# A nanobody against a glutathione S-transferase domain: side chains at the interface

## The starting design and its footprint

The target was a glutathione S-transferase domain-containing protein from *Henriciella*, and the binder was a nanobody of 118 residues. All structures and outcomes here were computed, with binding judged from modelled complexes and the scores of their interfaces; nothing was measured. Residues are numbered sequentially along each chain, not by an antibody scheme.

Target sequence: MSDTRSKTMTKTDNTPIRAVLKLDCPFSLKFRIFVTEAGIADQFVFDVFEEGTRAYDEAKATLEKCAPEATFPAVETSPGTYMADSDTLIDHYAKAFSVDRKALPLLAYYEAGVFKAMTQMFQENREMKQKLEAA

Starting binder sequence: QVQLQESGGGLVQAGGSLRLSCAASGTIFSDSEVGWYRQAPGKEREFVATIINEDTTNYADSVKGRFTISRDNAKNTVYLQMNSLKPEDTAVYYCAVTRFSDDDYEYWGQGTQVTVSS

Computed backbone of the complex, before any changes:
């Protein structure tokens, strides 16, 4: 007897939810930390792309076709339809799986620590590069 | 396609305040770097402030303590609160958006004029 009782909120079959991530992106990692700590990572298939590869270029082109602007992370919510933005995705799946986002200590640690440091270094690096180009 | 619309510019006396708004259509700002830049006549465009997420901010030295950048994700809008305005703050102010790790801003608004009179 097969067990057909497993369900997700967004699909009519048991196909995993496809998440499209960028390897060196702190927002992609934020989403992956969330789904893992929330205990729902087994609902997803993670396609992780590295900038500078053909696979990344093809993934980015697909996202550009499926939304006005494409960013990583993104999730295919139905065939050919994508949702993007890490906080939008986290809030969506937190609601769908009855997860209290604020009760996730690893996500909170990442957001307060490495995520903040990395985004701050990005801002500083951009500023320094602009100063060098002006010189 | 993302379109950016600045608003809130105008004429103000020195010491006054203005709040600029940058509203985006077609995308969400929260995974992006949003910056304010300004350009006075005959000068190069210069950095004013940037924000990533809700609390990762950076400011030009000339505006620190007087200007505050903030965002409202529900309205998909970024603000620049400008206090203690000086005549040298007179410029066209531009909003710009880029994705994390990109070298160049992808989108620029049309600009809004700020004029500070003595």
């Amino acid at each position: 007897m097969s067990d057909t009782r497993s369900k997700t909120m967004t699909k009519t079959d048991n196909t995993p939810i496809r998440a499209v991530l960028k390897l060196d992106c702190p927002f992609s990692l934020k989403f992956r930390i969330f789904v893992t700590e929330a205990g729902i990572a087994d609902q997803f298939v993670f396609d992780v792309f590295e900038e500078g590869t053909r696979a990344y270029d093809e993934a980015k082109a697909t996202l550009e076709k499926c939304a006005p602007e494409a960013t990583f992370p993104a999730v295919e919510t139905s065939p050919g339809t994508y949702m993007a933005d890490s906080d939008t995705l986290i809030d969506h799946y937190a609601k769908a799986f009855s997860v209290d986002r604020k009760a996730l200590p690893l996500l909170a640690y990442y957001e307060a620590g490495v995520f903040k440091a990395m985004t701050q270094m990005f801002q500083e690096n951009r500023e320094m590069k602009q100063k060098l180009e002006a010189a | 396609q993302v379109q950016l619309q600045e608003s809130g510019g105008g004429l103000v006396q020195a010491g006054g305040s203005l709040r600029l708004s940058c509203a985006a259509s077609g995308t969400i700002f929260s995974d992006s770097e949003v910056g304010w830049y300004r350009q006075a006549p005959g000068k190069e465009r210069e950095f004013v402030a940037t924000i990533i997420n809700e609390d990762t901010t950076n400011y030009a030295d000339s505006v620190k303590g007087r200007f505050t950048i903030s965002r409202d994700n529900a309205k998909n809008t970024v603000y620049l609160q400008m206090n203690s305005l000086k005549p040298e703050d007179t410029a066209v102010y531009y909003c710009a958006v880029t994705r994390f790790s990109d070298d160049d801003y992808e989108y620029w608004g049309q600009g809004t004029q700020v004029t500070v009179s003595s």

The modelled nanobody sat on a largely helical face of the target. In CDR1, Asp31 hydrogen-bonded to target Asp85 and Ser86 and packed against Phe27, while Glu33 formed a salt bridge with Arg126. In CDR2, Ile52 lay on Phe27, Thr119 and Gln123, and Thr50 hydrogen-bonded to Gln123. In CDR3, Phe100 filled a hydrophobic patch formed by Pro26, Phe27, Thr119 and Phe122, Asp103 paired with Lys129, and Tyr105 rested on Arg126.

## CDR1, CDR2 and CDR3 around Phe27 and Asp85

Modeling suggested that, upon T57G + Y107P, the binder lost affinity for the target. Thr57, in CDR2, had only grazed target Gln123, and Tyr107, late in CDR3, had only grazed Glu69. Neither replacement kept a steady contact, and binder Asn53 also lost its packing on Phe115. The likely cost was this loss of peripheral contact, though the two mutations cannot be separated. The starting design remained the running best.

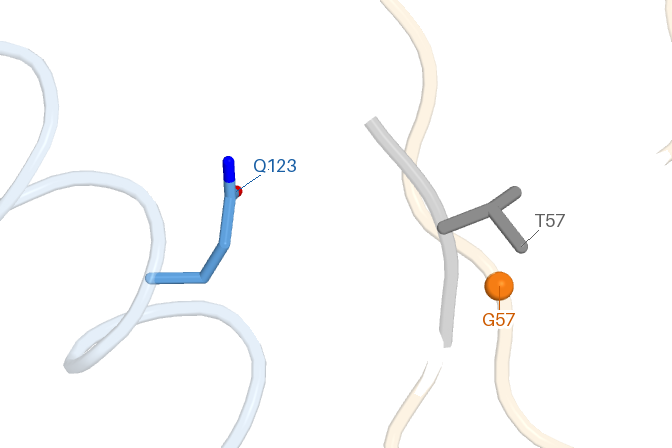
Close-up of T57G, with target residue Gln123 drawn; the old side chain is gray, the new one orange and the target blue. Throughout, dashed lines are the polar contacts of just the one model drawn; some don't hold up in repeat predictions, and the text doesn't count them.

It seems that D31F + F100R, when placed in the running best, was highly unfavorable to predicted binding. Asp31 had supplied the CDR1 hydrogen bonds to target Asp85 and Ser86, and Phe100 had covered the Phe27 and Phe122 patch. The model found no reliable placement for the variant. Phenylalanine cannot replace the carboxylate's hydrogen bonds, and arginine brings charge to a largely nonpolar patch; either change could have contributed. Neither was carried forward.

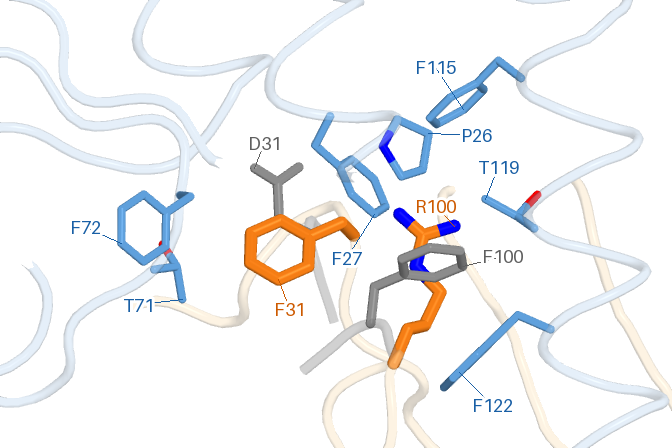
Close-up of F100R and D31F, with the variant laid onto the earlier design's pose and target residues Pro26, Phe27, Thr71, Phe72, Phe115, Thr119 and Phe122 drawn.

Looking at I52D + D102F, the predicted binding verdict was strongly unfavorable. Ile52, in CDR2, had packed on target Phe27, Thr119 and Gln123, whereas Asp102, in CDR3, had touched Arg126 through a backbone hydrogen bond. Again the modelled complex could not be trusted in detail. A plausible reason is that a charged aspartate was a poor substitute for isoleucine beside Phe27, but the effect of D102F was not isolated. The running best stood.

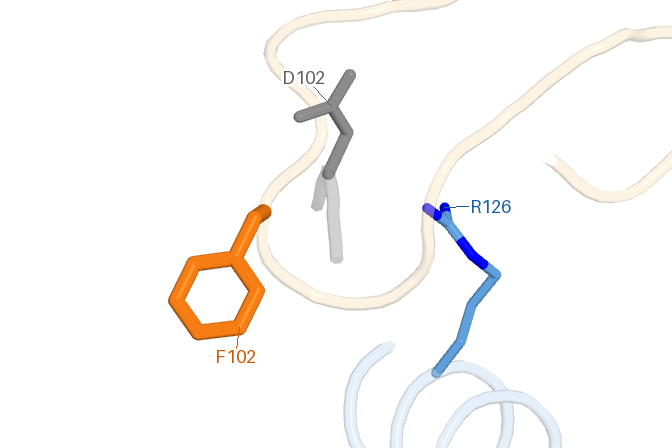
Close-up of D102F, with the variant laid onto the earlier design's pose and target residue Arg126 drawn.

With D31L + I51Y in the binder, the result was likely a far poorer binder than the running best. Leucine at position 31 could still offer a nonpolar surface to target Phe27, but not the side-chain hydrogen bonds that Asp31 had made to Ser86. Ile51, a CDR2 residue, had only brushed Gln123. No dependable pose emerged, so the loss of those polar contacts is a reasonable inference, not an observed cause. Both mutations were dropped.

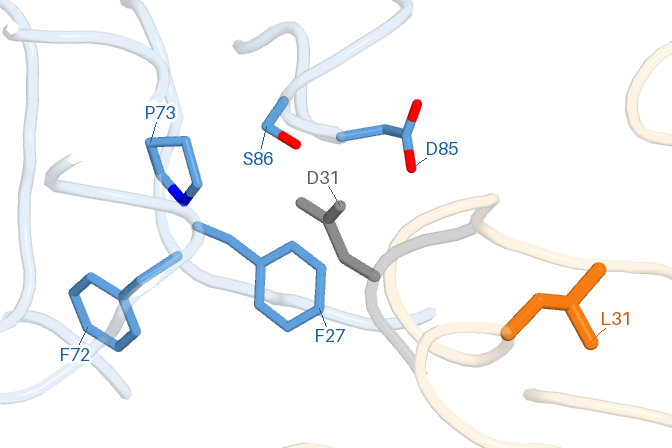
Close-up of D31L, with the variant laid onto the earlier design's pose and target residues Phe27, Phe72, Pro73, Asp85 and Ser86 drawn.

Versus the running best, D31N + T50L was predicted to bind far worse. Asparagine is close to aspartate in size and removes the like charge facing target Asp85, yet it did not rescue the pair. Thr50, in CDR2, had hydrogen-bonded to Gln123, a bond that leucine's side chain cannot make. That loss may have mattered, but the interface was not modelled confidently enough to divide the blame. The starting design was retained.

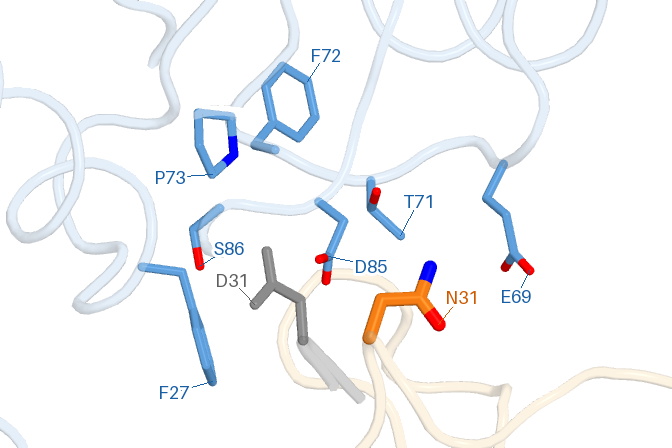
Close-up of D31N, with target residues Phe27, Glu69, Thr71, Phe72, Pro73, Asp85 and Ser86 drawn.

## The loop margins near Glu69 and Gln123

G26V + T57S rendered the binder neither more nor less potent at binding the target, as far as the model could tell. Val26, at the start of CDR1, gained packing on target Glu69, while Ser57 lost the faint touch of Thr57 on Gln123. Elsewhere, Ser101 gained a hydrogen bond to Thr71, but Phe100 lost its packing on Thr119. These gains and losses may have offset one another. The variant was not adopted.

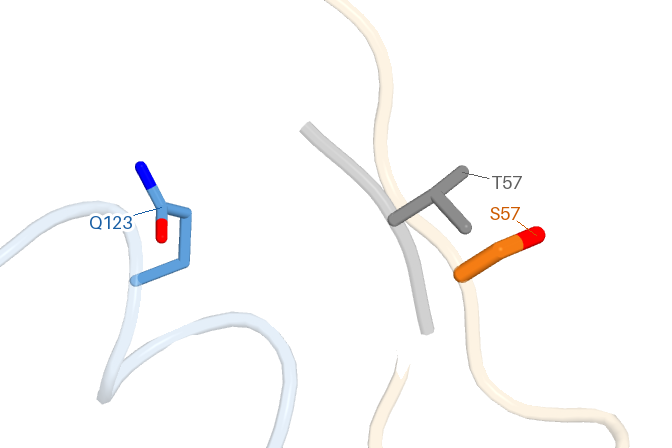
Close-up of T57S, with target residue Gln123 drawn.

Modeling suggested that, upon I28E + T57V, the binder probably lost affinity for the target. Position 28, in CDR1, had no steady target contact before or after the change. Val57 likewise failed to keep Thr57's slight touch on Gln123. The contacts do not explain the probable decline, and the running best was unchanged.

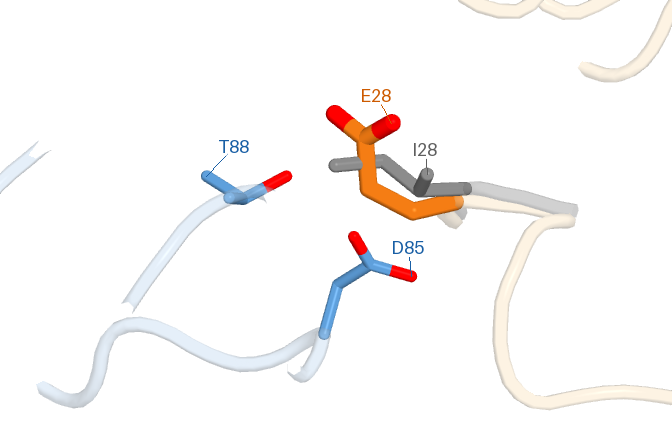
Close-up of I28E, with target residues Asp85 and Thr88 drawn.

It seems that N58R + D104E, when placed in the running best, was inconsequential for predicted binding. Asn58, in CDR2, had packed on target Gln123; Arg58 kept that contact, added Glu124 and formed a salt bridge with Glu127. In CDR3, Glu104 came near Glu133, a like charge. This repulsion may have offset the new salt bridge, although the mutations were not tested apart. Neither was kept.

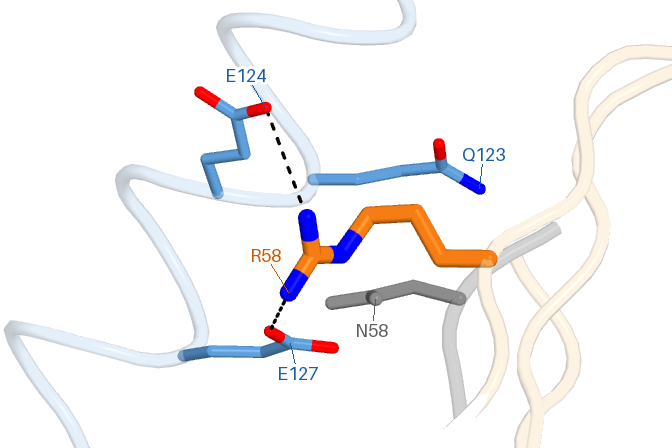
Close-up of N58R, with target residues Gln123, Glu124 and Glu127 drawn.

## The CDR2 tip and the CDR3 loop

Looking at T56I + D102Y, the predicted binding verdict was favorable. At the CDR2 tip, Thr56 had made only light contact with the target; Ile56 packed on Lys116, Thr119 and Gln120, and its backbone hydrogen-bonded to Gln123. In CDR3, Tyr102 gave up Asp102's backbone bond to Arg126, but packed on Lys60 and hydrogen-bonded to Glu64. Larger side chains probably buried more surface, although the pair shares the credit. Both mutations entered the running best.

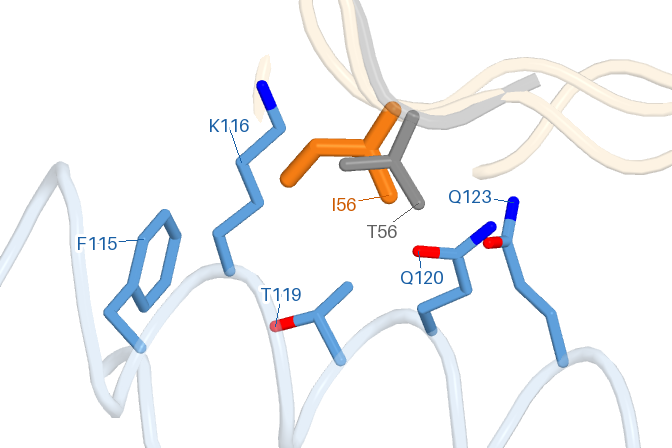
Close-up of T56I, with target residues Phe115, Lys116, Thr119, Gln120 and Gln123 drawn.

N53D + S101F in the binder was likely a better binder than the running best. In CDR2, Asp53 came close to target Asp87, a like charge with no evident benefit. In CDR3, Ser101 had made only slight contact with Lys22 and Thr71, whereas Phe101 packed on Pro26, Phe27, Thr119 and Phe122 and formed a backbone hydrogen bond to Arg126. The aromatic contact is the more plausible source of the gain, though it was not isolated. Both changes were carried forward.

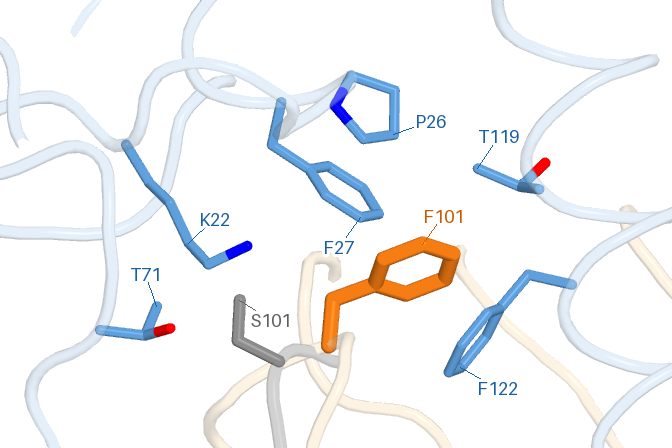
Close-up of S101F, with target residues Lys22, Pro26, Phe27, Thr71, Thr119 and Phe122 drawn.

## From CDR1 across CDR3 to position 56

Versus the running best, F29L + T98V was predicted to bind far worse. Phe29, in CDR1, had packed on target Glu69 and Asp85, and Leu29 held neither. Val98, at the base of CDR3, did gain packing on Arg126. The pose shifted, and Ser30 lost its hydrogen bonds to Asp85 and Asp87. Losing the larger aromatic side chain may have loosened CDR1, but T98V could also have contributed. Neither mutation was kept.

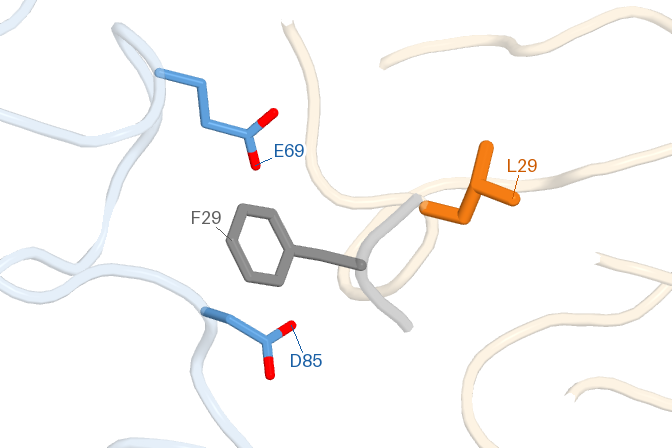
Close-up of F29L, with target residues Glu69 and Asp85 drawn.

T27W + F101Y rendered the binder less potent at binding the target, according to the model. In CDR1, Trp27 packed on target Glu69 but lost the backbone hydrogen bond that Thr27 had made there. In CDR3, Tyr101 stayed on Pro26, Phe27 and Phe122 but lost Thr119, and its backbone bonded to Lys22 instead of Arg126. The added hydroxyl may have suited this nonpolar patch poorly, though T27W confounds the comparison. The running best was unchanged.

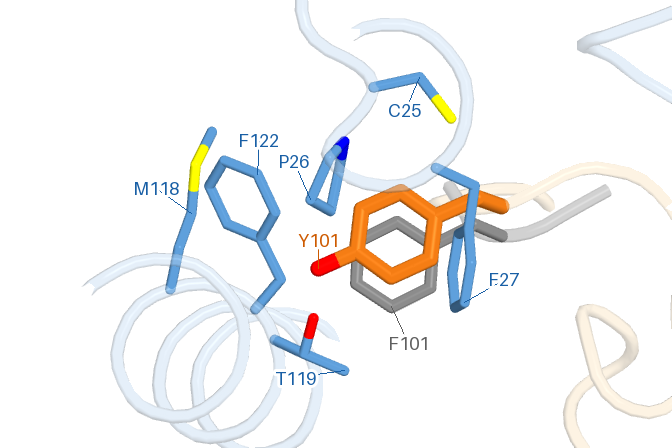
Close-up of F101Y, with target residues Cys25, Pro26, Phe27, Met118, Thr119 and Phe122 drawn.

Modeling suggested that, upon F100V + Y102D, the binder lost affinity for the target. By now Phe100 lay over target Lys60, Leu63, Glu64, Thr71 and Phe72; Val100 moved to Phe27 and Phe122. Asp102 formed a salt bridge with Lys60 and a hydrogen bond to Thr71, but gave up Tyr102's packing on Lys22, Asp24, Pro26 and Phe122. Lost aromatic surface probably outweighed the new charge pairing. The pair was set aside.

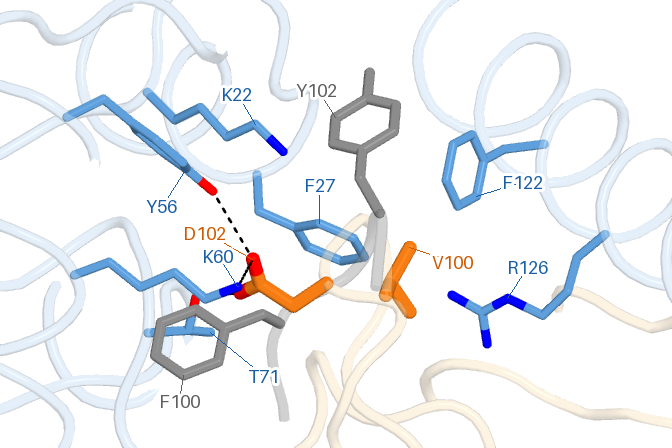
Close-up of Y102D and F100V, with target residues Lys22, Phe27, Tyr56, Lys60, Thr71, Phe122 and Arg126 drawn.

It seems that F100A + Y105R, when placed in the running best, was favorable to predicted binding. Ala100 exchanged Phe100's broad contacts for packing on target Phe27 and Phe122, while Arg105 lost Tyr105's packing on Arg126. Nearby, Phe101 gained contact with Met118, and the backbones of Phe101 and Tyr102 bonded to Lys22 and Lys60. A small residue at position 100 may have left room for these neighbors, but Y105R was not tested separately. Both mutations joined the running best.

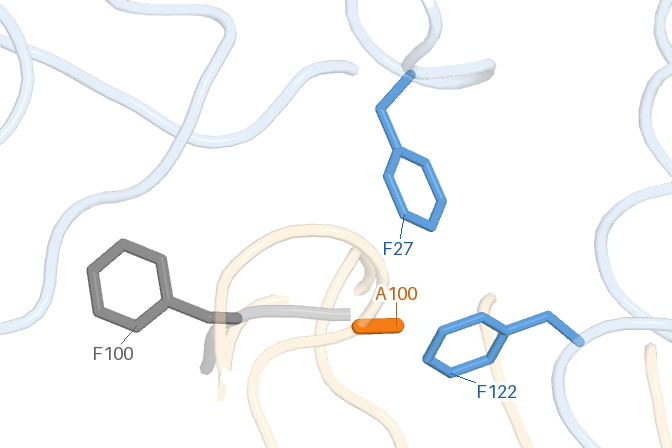
Close-up of F100A, with the old binder laid onto the new pose and target residues Phe27 and Phe122 drawn.

Looking at I56T + D103P, the predicted binding verdict was strongly unfavorable. Thr56 kept packing on target Thr119 and Gln120 but lost Phe115, Lys116 and the backbone hydrogen bond to Gln123. Pro103 removed a like charge near Glu64, yet made no steady contact of its own. The smaller, more polar threonine probably gave up useful nonpolar contact, but the contacts alone do not account for so large a drop. The previous running best remained.

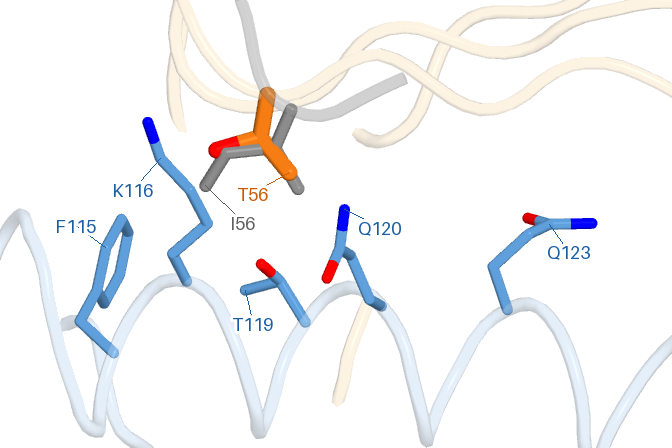
Close-up of I56T, with target residues Phe115, Lys116, Thr119, Gln120 and Gln123 drawn.

## The final design

The overall best was therefore the design carrying T56I, D102Y, N53D, S101F, F100A and Y105R. It was predicted to bind far better than the starting design, with a confidently modelled interface.

Final binder sequence: QVQLQESGGGLVQAGGSLRLSCAASGTIFSDSEVGWYRQAPGKEREFVATIIDEDITNYADSVKGRFTISRDNAKNTVYLQMNSLKPEDTAVYYCAVTRAFYDDREYWGQGTQVTVSS

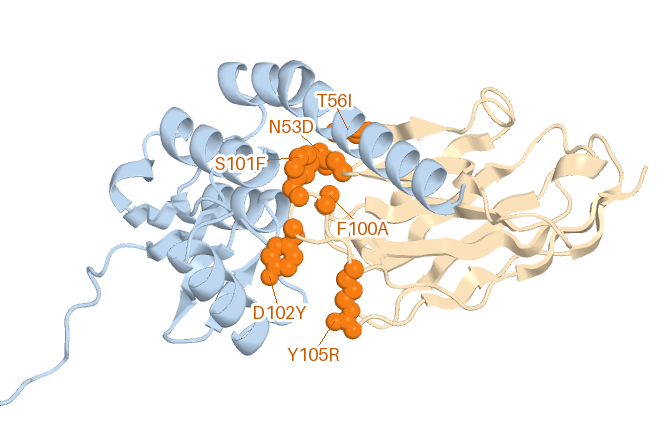
The whole final complex, with the target pale blue, the binder pale orange and the side chains that differ from the start shown as orange spheres.

## What this target wants from a binder

The predictions favored a nonpolar center framed by polar anchors. Position 101 appeared best served by phenylalanine, which covers target Pro26, Phe27, Thr119 and Phe122; tyrosine there fared worse, though alongside T27W. Position 102 favored tyrosine, which reaches Lys60 and Glu64, over aspartate or phenylalanine in the combinations tried. Between them, position 100 seemed to want a small nonpolar residue once Phe101 was present: alanine accompanied a gain, while valine and arginine accompanied losses.

In CDR2, isoleucine at position 56 had the most consistent support, since gaining it accompanied an improvement and losing it a large decline. Ile52 and Thr50 are also best kept, the first for its nonpolar contact and the second for its hydrogen bond to Gln123. In CDR1, Asp31 deserves particular caution: phenylalanine, leucine and asparagine all accompanied large predicted losses, although never alone. Phe29 likewise appears worth keeping.

What to avoid is charge placed against the Phe27 and Phe122 patch, and the loss of CDR1's hydrogen bonds to Asp85 and Ser86. Extra charge at the margins promised little: Arg58 gained a salt bridge without a predicted benefit overall. Position 57 offered no gain with glycine, serine or valine. Because every design changed two residues at once, these preferences remain inferences, best tested next by single mutations.